The target was a glycosyltransferase 2-like domain-containing protein from Bacteroidales.

Target sequence: MLKKLTTAIANYYYFLKGKIIPSHISNGKDIPIIINNFNRLTTLIQLTDSLTSRGYTRIYILDNASTYPPLLEYYQTCPFTVFRLKENLGFKALWKSELKKKFCNDYYIYTDSDVIPIADCPDDFIDYFLKELKAHPFARKIGFSLRIDNLPDQYEHKQKVIDWEKQYYARPTENGLFRAPIDTTFALYRPHVGLSRSRSVEAYRTAYPYQAEHKPWYNDSKNLSEEESYYISHCSQITGWTSQSQKKEDQSS

Starting minibinder: MPEVDPGDDDSPLAGDGDLIDIAEQLGIPMGIAPSDPELIEEKRKSFKDYIFSFMRRDDEDEEDTEEVKKRFPQNLRLMRYMMSDEDIKKALS

Computed backbone of the complex, before any changes:
């Protein structure tokens, strides 16, 4: 009760703050895209390739103190600005770093580096996000729904992901969105908004063709890549989607 | 994929300055002359309408932690500025 009401008050607060402090952004291509990256090279390249092929140029990599040697070598020559943190600040790294003042005072996109728009996703999808966020004045953010209809049988948590993720499709809106919380899935944030763990936060997920894939859900859990094995063995937090047998085996050697 | 950070807040209203920041953004006096009375009444109606609309939604309830309960008196001060005591009682019922 009190948490839900507190969340509603905060949703209204961000709406008012946006009315009083004018935005300087009216176009999706002017919106900075901040990619939170930790020990991922392959999906980082796939994501940035997807974004650049669609004409987006304001792409920034927030590196969460990665140690993966091929990734560190890539950073030497990659065409994007890389902000290297001295320590891993977790999924809230943007708001715990000095980059908060740089990017969070107007519209911004924040995402994990392993969430990639599907091929059918229109090139101007960030303009669509901006339009829909403006049409939902009390929403803190708008972001992708994650595809769950094409997960491979080789992924050991396939059914667990489907059973969990289907809840985010349960509340369709008249505007063709789904009312659902968003964690670090690729999303457009209203100015000044940070990450909240509350499930009562007003946020919306987009429907097909505005969808993304969470690439770890497409792993063959019995034949993980060297990159994925490295990621799992150096992860400071075990999630419900990470192979527990692979993590323990890698750490015990 | 769900991730939980045990140290995270759900709102700027959890901080020491939350009420002051909100009051300033809404034009509520904090030792400064009030905003336009007609604008304030529009904001009060809009606030009330949103609060009741949001509270009627069939969302999964979250538990009230001790931290939420400790912070709520500050939020209640804002609610009392924006809503009548009768409407607050209804929103909490």
């Amino acid at each position: 009760m009190l948490k839900k009401l507190t969340t509603a008050i905060a949703n209204y607060y961000y709406f008012l703050k946006g009315k009083i402090i004018p935005s300087h952004i009216s176009n999706g291509k002017d919106i900075p895209i901040i990619i939170n990256n930790f020990n991922r090279l392959t999906t980082l390249i796939q994501l940035t390739d997807s974004l650049t092929s669609r004409g987006y140029t304001r792409i920034y990599i927030l590196d969460n103190a990665s140690t993966y040697p091929p990734l560190l070598e890539y950073y030497q020559t990659c065409p994007f600005t890389v902000f290297r943190l001295k320590e891993n600040l977790g999924f809230k790294a943007l708001w715990k770093s000095e980059l908060k003042k740089k990017f969070c005072n107007d519209y911004y996109i924040y995402t994990d580096s392993d969430v990639i728009p599907i091929a059918d996703c229109p090139d101007d999808f960030i303009d669509y996000f901006l339009k829909e966020l403006k049409a939902h004045p009390f929403a803190r953010k708008i972001g992708f729904s994650l595809r769950i209809d094409n997960l491979p049988d080789q992924y050991e948590h396939k059914q667990k992901v489907i059973d969990w993720e289907k809840q985010y499709y349960a509340r369709p809106t008249e505007n063709g969105l789904f009312r659902a919380p968003i964690d670090t899935t690729f999303a457009l944030y209203r100015p000044h908004v940070g990450l909240s763990r509350s499930r009562s936060v007003e946020a919306y997920r987009t429907a097909y063709p505005y969808q993304a894939e969470h690439k770890p859900w497409y792993n063959d859990s019995k034949n993980l890549s060297e990159e994925e094995s490295y990621y799992i063995s150096h992860c400071s937090q075990i999630t419900g989607w990470t192979s527990q047998s692979q993590k323990k085996e890698d750490q015990s050697s | 994929m769900p991730e939980v950070d045990p140290g995270d807040d759900d709102s700027p209203l959890a901080g020491d300055g939350d009420l002051i920041d909100i009051a300033e953004q809404l034009g509520i006096p904090m030792g400064i002359a009030p905003s336009d009375p007609e604008l304030i009444e529009e904001k009060r109606k809009s606030f009330k309408d949103y609060i009741f609309s949001f509270m009627r939604r069939d969302d999964e309830d979250e538990e009230d932690t001790e931290e939420v309960k400790k912070r709520f008196p500050q939020n209640l001060r804002l609610m009392r500025y924006m809503m009548s005591d009768e409407d607050i009682k209804k929103a909490l019922s």

Every structure and binding outcome here came from computation rather than experiment.

The predicted effect of Lys43Tyr, in binder helix 2, on binding was positive. The lysine had offered only a backbone hydrogen bond to target Tyr12. Tyrosine kept that bond and also lay against target Phe15 and Leu16, nonpolar residues that probably suited an aromatic ring better than a charged chain. This variant became the current lead.

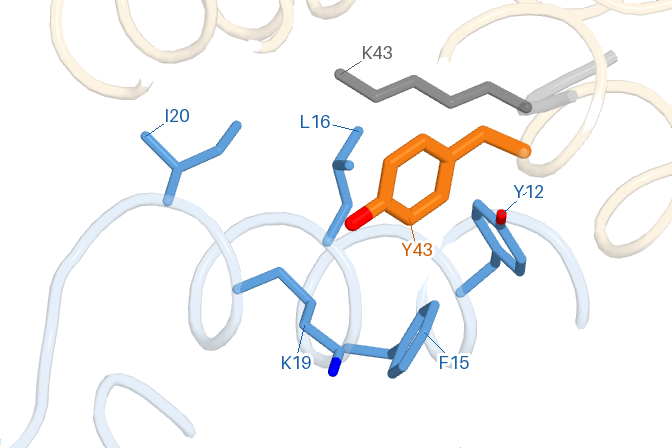
Lys43Tyr near target Tyr12, Phe15 and Leu16, with the old side chain gray, the new one orange and target residues blue. Here and below, any dashes link polar atoms that lie close in one sampled model; the text goes by what most predictions agree on, which may be fewer bonds.

Ala23Ser in helix 1 and Ile51Met in helix 2 together moved predicted affinity up. Binder position 23 made no lasting target contact before or after. Met51 kept the isoleucine's packing against target Ala8 and Ile9, but not Leu5. As the binder shifted, its Asp18 gained a salt bridge to target Arg140 and a hydrogen bond to Ser196, and its Ile20 met target Tyr13. These additions may explain the gain, though neither change could be credited alone. Both were carried forward.

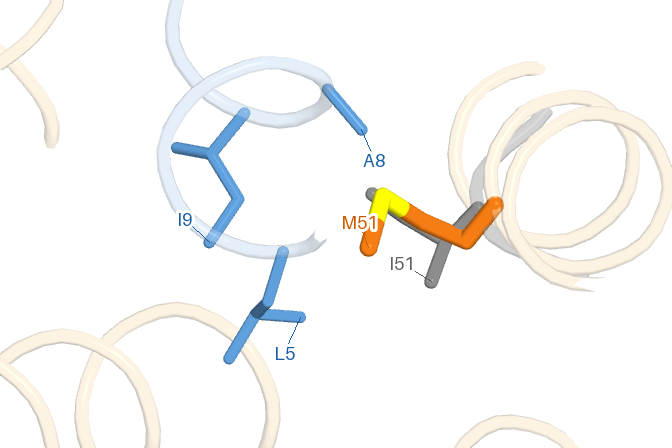
Ile51Met beside target Leu5, Ala8 and Ile9.

When modelled in the current lead, Lys69Val in helix 3 seemed highly unfavorable to binding and was dropped. The lysine had only grazed target Leu2, and valine found no consistent partner. The binder moved, bringing its Leu26 and Leu78 onto target Tyr13 but losing the new Asp18 and Ile20 contacts. Valine's low helix propensity may have contributed, since the local contacts did not explain so large a loss.

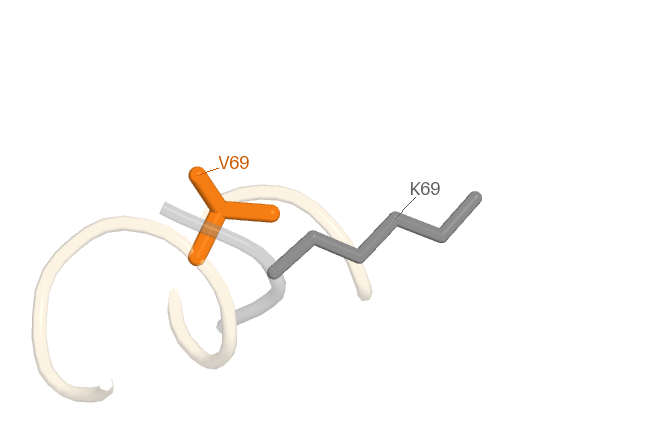
Lys69Val, with the earlier binder overlaid on the new pose and no target residue close enough to draw.

The Glu60Pro variant was predicted to bind far less avidly than the current lead and was discarded. The glutamate, in the loop between helices 2 and 3, had lightly touched target Arg199. With proline, the binder could not be placed reliably, leaving no new contacts to interpret. Proline restricts the backbone and may have distorted this loop.

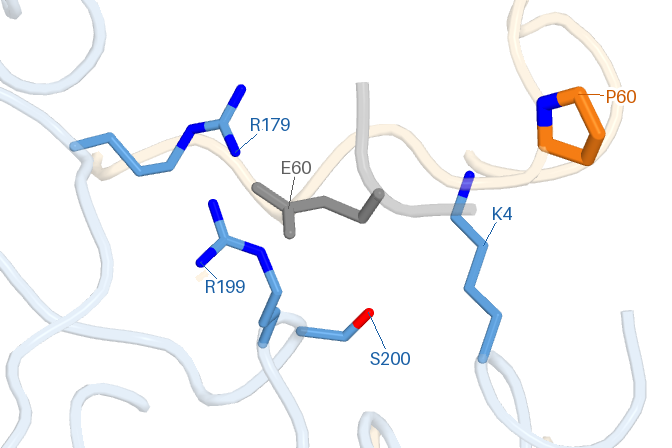
Glu60Pro overlaid on the earlier pose, near target Lys4, Arg179, Arg199 and Ser200.

All told, the Glu62Gln variant, changed in the same loop, was expected to bind more weakly and was not kept. Glutamine preserved the packing against target Lys3 and Ser198 and the hydrogen bond to Ser198. It lost the glutamate's packing against target Arg199 and its hydrogen bonds to Ser200 and the Arg199 and Ser200 backbone. A carboxylate, with two accepting oxygens, probably fitted this cluster of donors better than a neutral amide.

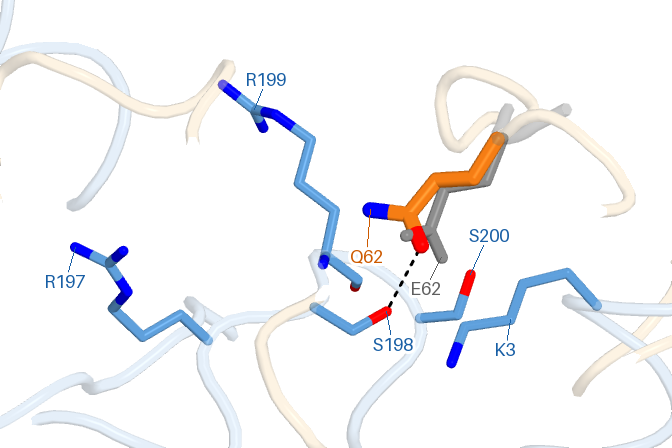
Glu62Gln beside target Lys3, Ser198, Arg199 and Ser200.

When introduced into helix 2, Ser46Leu impaired predicted binding, so serine stayed. Its hydroxyl had formed a hydrogen bond with target Tyr12, whereas leucine rested against target Phe15. The binder shifted, and its losses included the bond from its Asp18 to target Ser196. The added nonpolar bulk apparently did not make up for a small, well-placed polar group.

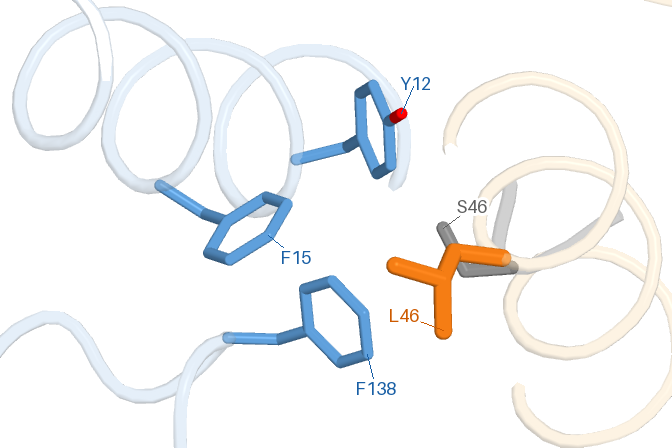
Ser46Leu among target Tyr12, Phe15 and Phe138.

The computed effect of Pro2Ile, in the binder's N-terminal loop, was negative, and the current lead stood. Proline had lain against target Trp164, while isoleucine only brushed target Lys160. In the adjusted pose, binder Leu13 and Pro29 gained contacts, but binder Glu24 lost its hold on target Tyr13. Proline rings often stack well on aromatic side chains, and losing that pairing may have mattered.

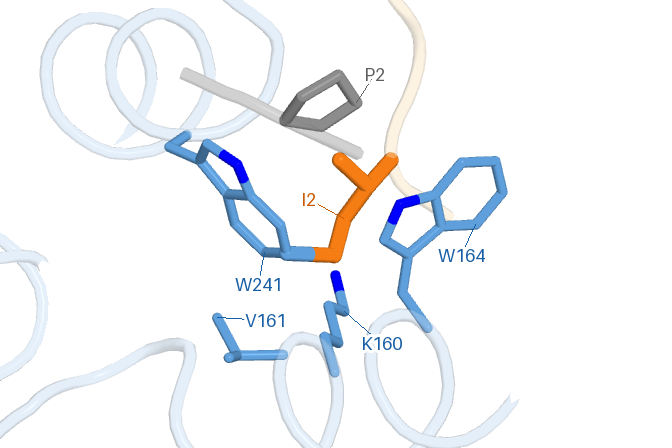
Pro2Ile near target Lys160, Trp164 and Trp241, with the earlier binder overlaid on the new pose.

Asp64Tyr, in the loop before helix 3, sent predicted affinity sharply down and was rejected. Aspartate had formed hydrogen bonds with the backbone of target Leu2 and Lys3, probably capping the exposed amide groups at the start of the target's first helix. Tyrosine kept the packing against Leu2 but made neither bond. Binder Asp18 and Glu24 also lost hydrogen bonds as the pose moved.

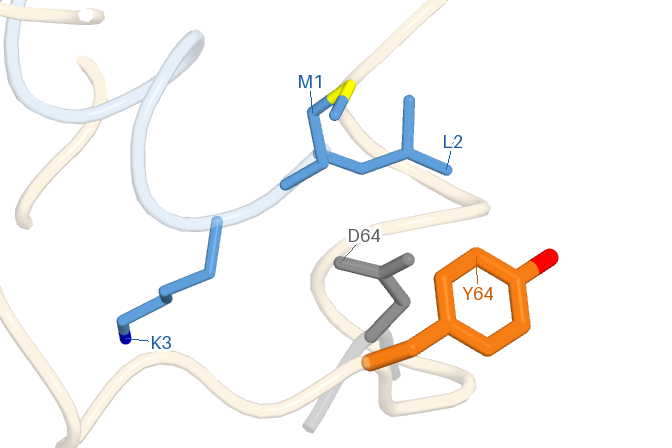
Asp64Tyr beside target Met1, Leu2 and Lys3.

In the model, Glu60Gln appeared unfavorable to binding and was left out. Where glutamate had barely reached target Arg199, glutamine packed and formed hydrogen bonds with both Arg199 and Ser200, and binder Asp58 gained a salt bridge to target Arg171. However, binder Ile20 and Glu24 both came away from target Tyr13. Those distant losses, or the removal of negative charge near several target arginines, may have outweighed the local gains.

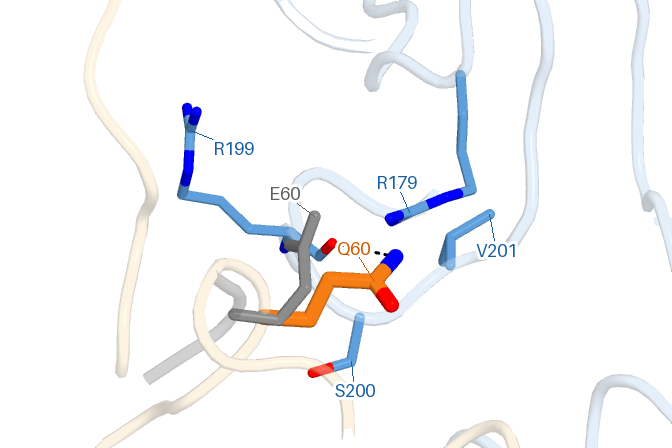
Glu60Gln near target Arg179, Arg199 and Ser200.

The Asp8Tyr variant was computed to bind less avidly than the current lead and was set aside. This residue in the binder's N-terminal loop exchanged packing against target Arg197 for a hydrogen bond to target Thr185. The pose shifted without losing other contacts, so the cause was uncertain, although an acidic side chain may have been useful beside the arginine.

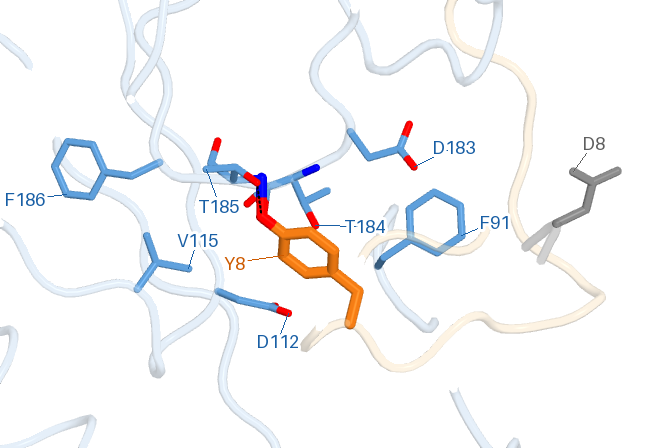
Asp8Tyr near target Phe91, Asp183 and Thr185, with the earlier binder overlaid on the new pose.

Overall, the Val68Ala variant was predicted to bind more weakly and was not retained. Both side chains reached from helix 3 to target Leu2 and Lys3, but alanine presumably covered less of their surface. The binder also moved, breaking hydrogen bonds from its Asp18 to target Ser196 and from its Glu24 to target Tyr13.

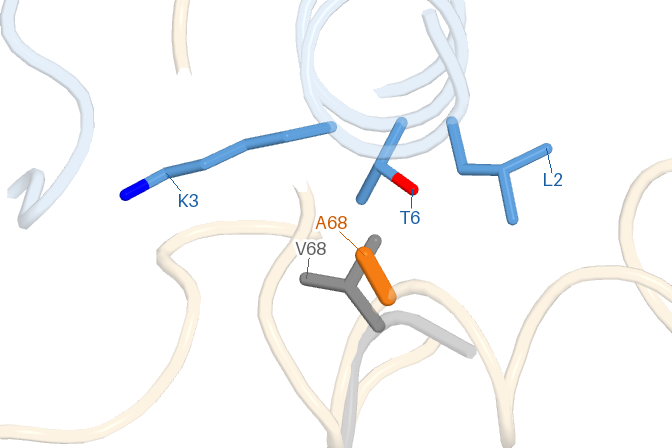
Val68Ala beside target Leu2, Lys3 and Thr6.

When introduced into helix 1, Gln25Phe improved predicted binding. Glutamine had rested against target Tyr13 alone, whereas phenylalanine contacted Ile9, Tyr12, Tyr13 and Leu16. These residues form a largely nonpolar patch on one face of the target's first helix. Covering it with an aromatic ring probably outweighed the contacts lost by binder Ile28 and Ile32. The variant became the current lead.

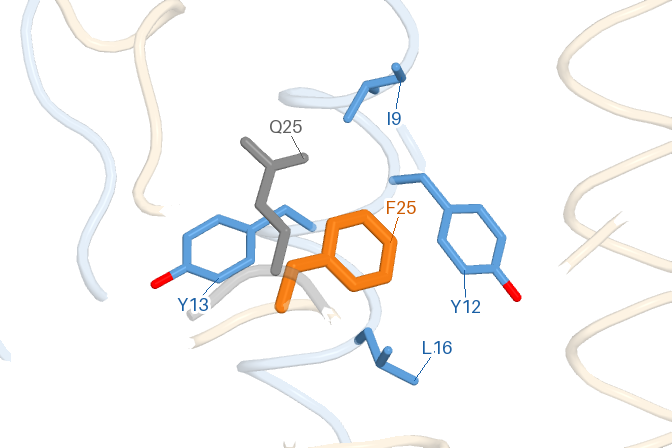
Gln25Phe against target Ile9, Tyr12, Tyr13 and Leu16.

The modelled effect of Asp64Met on binding was strongly negative, so aspartate remained. Methionine lay against target Leu2 and Lys3 but gave up the hydrogen bonds to the backbone of Met1, Leu2 and Lys3. Binder Gly17 also lost its backbone pairing with target Leu195. Tyrosine and methionine had both kept some packing here, which suggested that the position depended on the capping carboxylate.

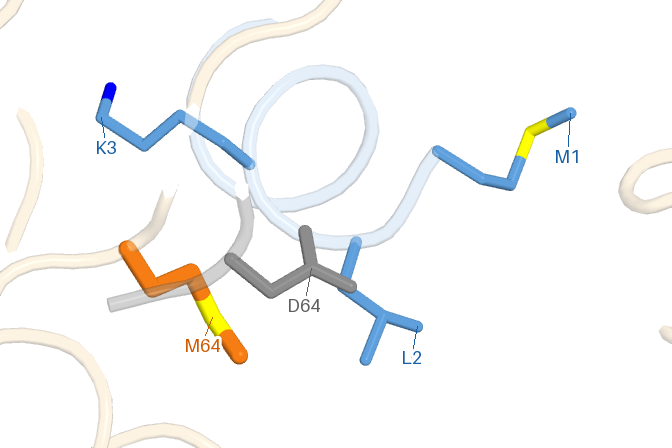
Asp64Met beside target Met1, Leu2 and Lys3.

Gly7Gln, in the binder's N-terminal loop, left predicted affinity about flat and was not adopted. Glycine had no persistent target contact, and glutamine only skimmed target Ile238, probably too slight an interaction to matter.

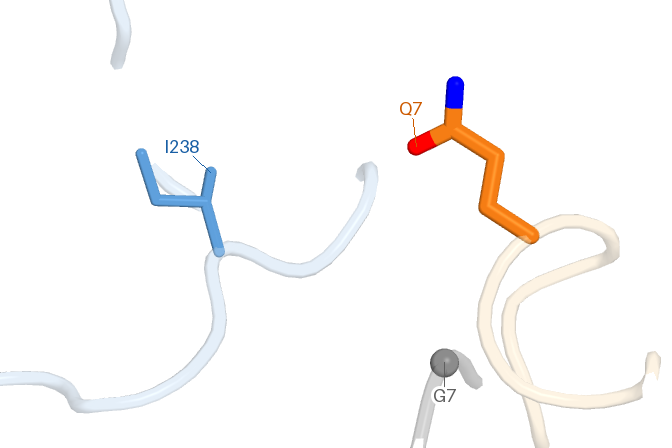
Gly7Gln near target Ile238, with the earlier binder overlaid on the new pose.

Modelled together, Phe47Asn in helix 2 and Leu92Val in helix 4 seemed highly unfavorable to binding, and neither was kept. Phe47 had packed against target Tyr12, and Leu92 against target Met1 and Leu5. The binder adopted a different pose, in which Asn47 scarcely reached target Ala170 and Val92 had no stable partner. Reduced hydrophobic packing was a plausible cause, but the two contributions could not be separated.

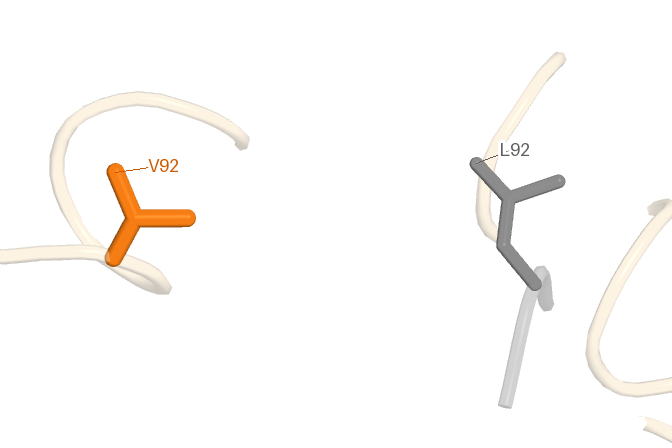
Leu92Val, with the earlier binder overlaid on the new pose and no target residue close enough to draw.

The best design combined Ala23Ser, Gln25Phe, Lys43Tyr and Ile51Met. It was predicted to bind far better than the starting minibinder, and its interface was modelled with confidence.

Final sequence: MPEVDPGDDDSPLAGDGDLIDISEFLGIPMGIAPSDPELIEEYRKSFKDYMFSFMRRDDEDEEDTEEVKKRFPQNLRLMRYMMSDEDIKKALS

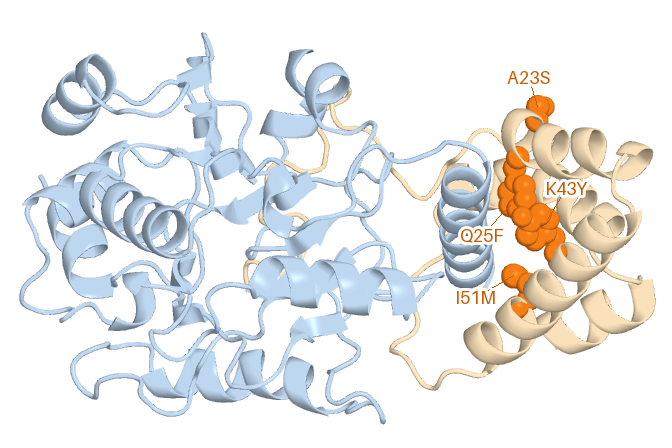
The final complex, with the target pale blue, the binder pale orange and the changed side chains as orange spheres.

The predictions favored a binder that covered the target's first helix with large nonpolar side chains. Aromatic rings at binder positions 25 and 43 engaged the stretch from target Ile9 to Leu16, while binder Phe47, Met51, Val68 and Leu92 extended the packing toward the target's N terminus. Binder Tyr50, Phe54 and Met55 also lined this helix but were not varied. Among polar residues, the predictions favored binder Asp64 at the start of that helix, Glu62 and Glu60 beside the target loop around Arg199, and a small hydroxyl at position 46 for target Tyr12.

The predictions disfavored neutralizing those acidic residues, trading their hydrogen bonds or that of Ser46 for bulk, shrinking Val68, and placing proline at position 60. Binder Pro2, Asp8 and Lys69 also fared better than the replacements tried. Extra local contacts did not ensure stronger predicted binding when the binder lost its hold elsewhere, particularly around target Tyr13 and Ser196.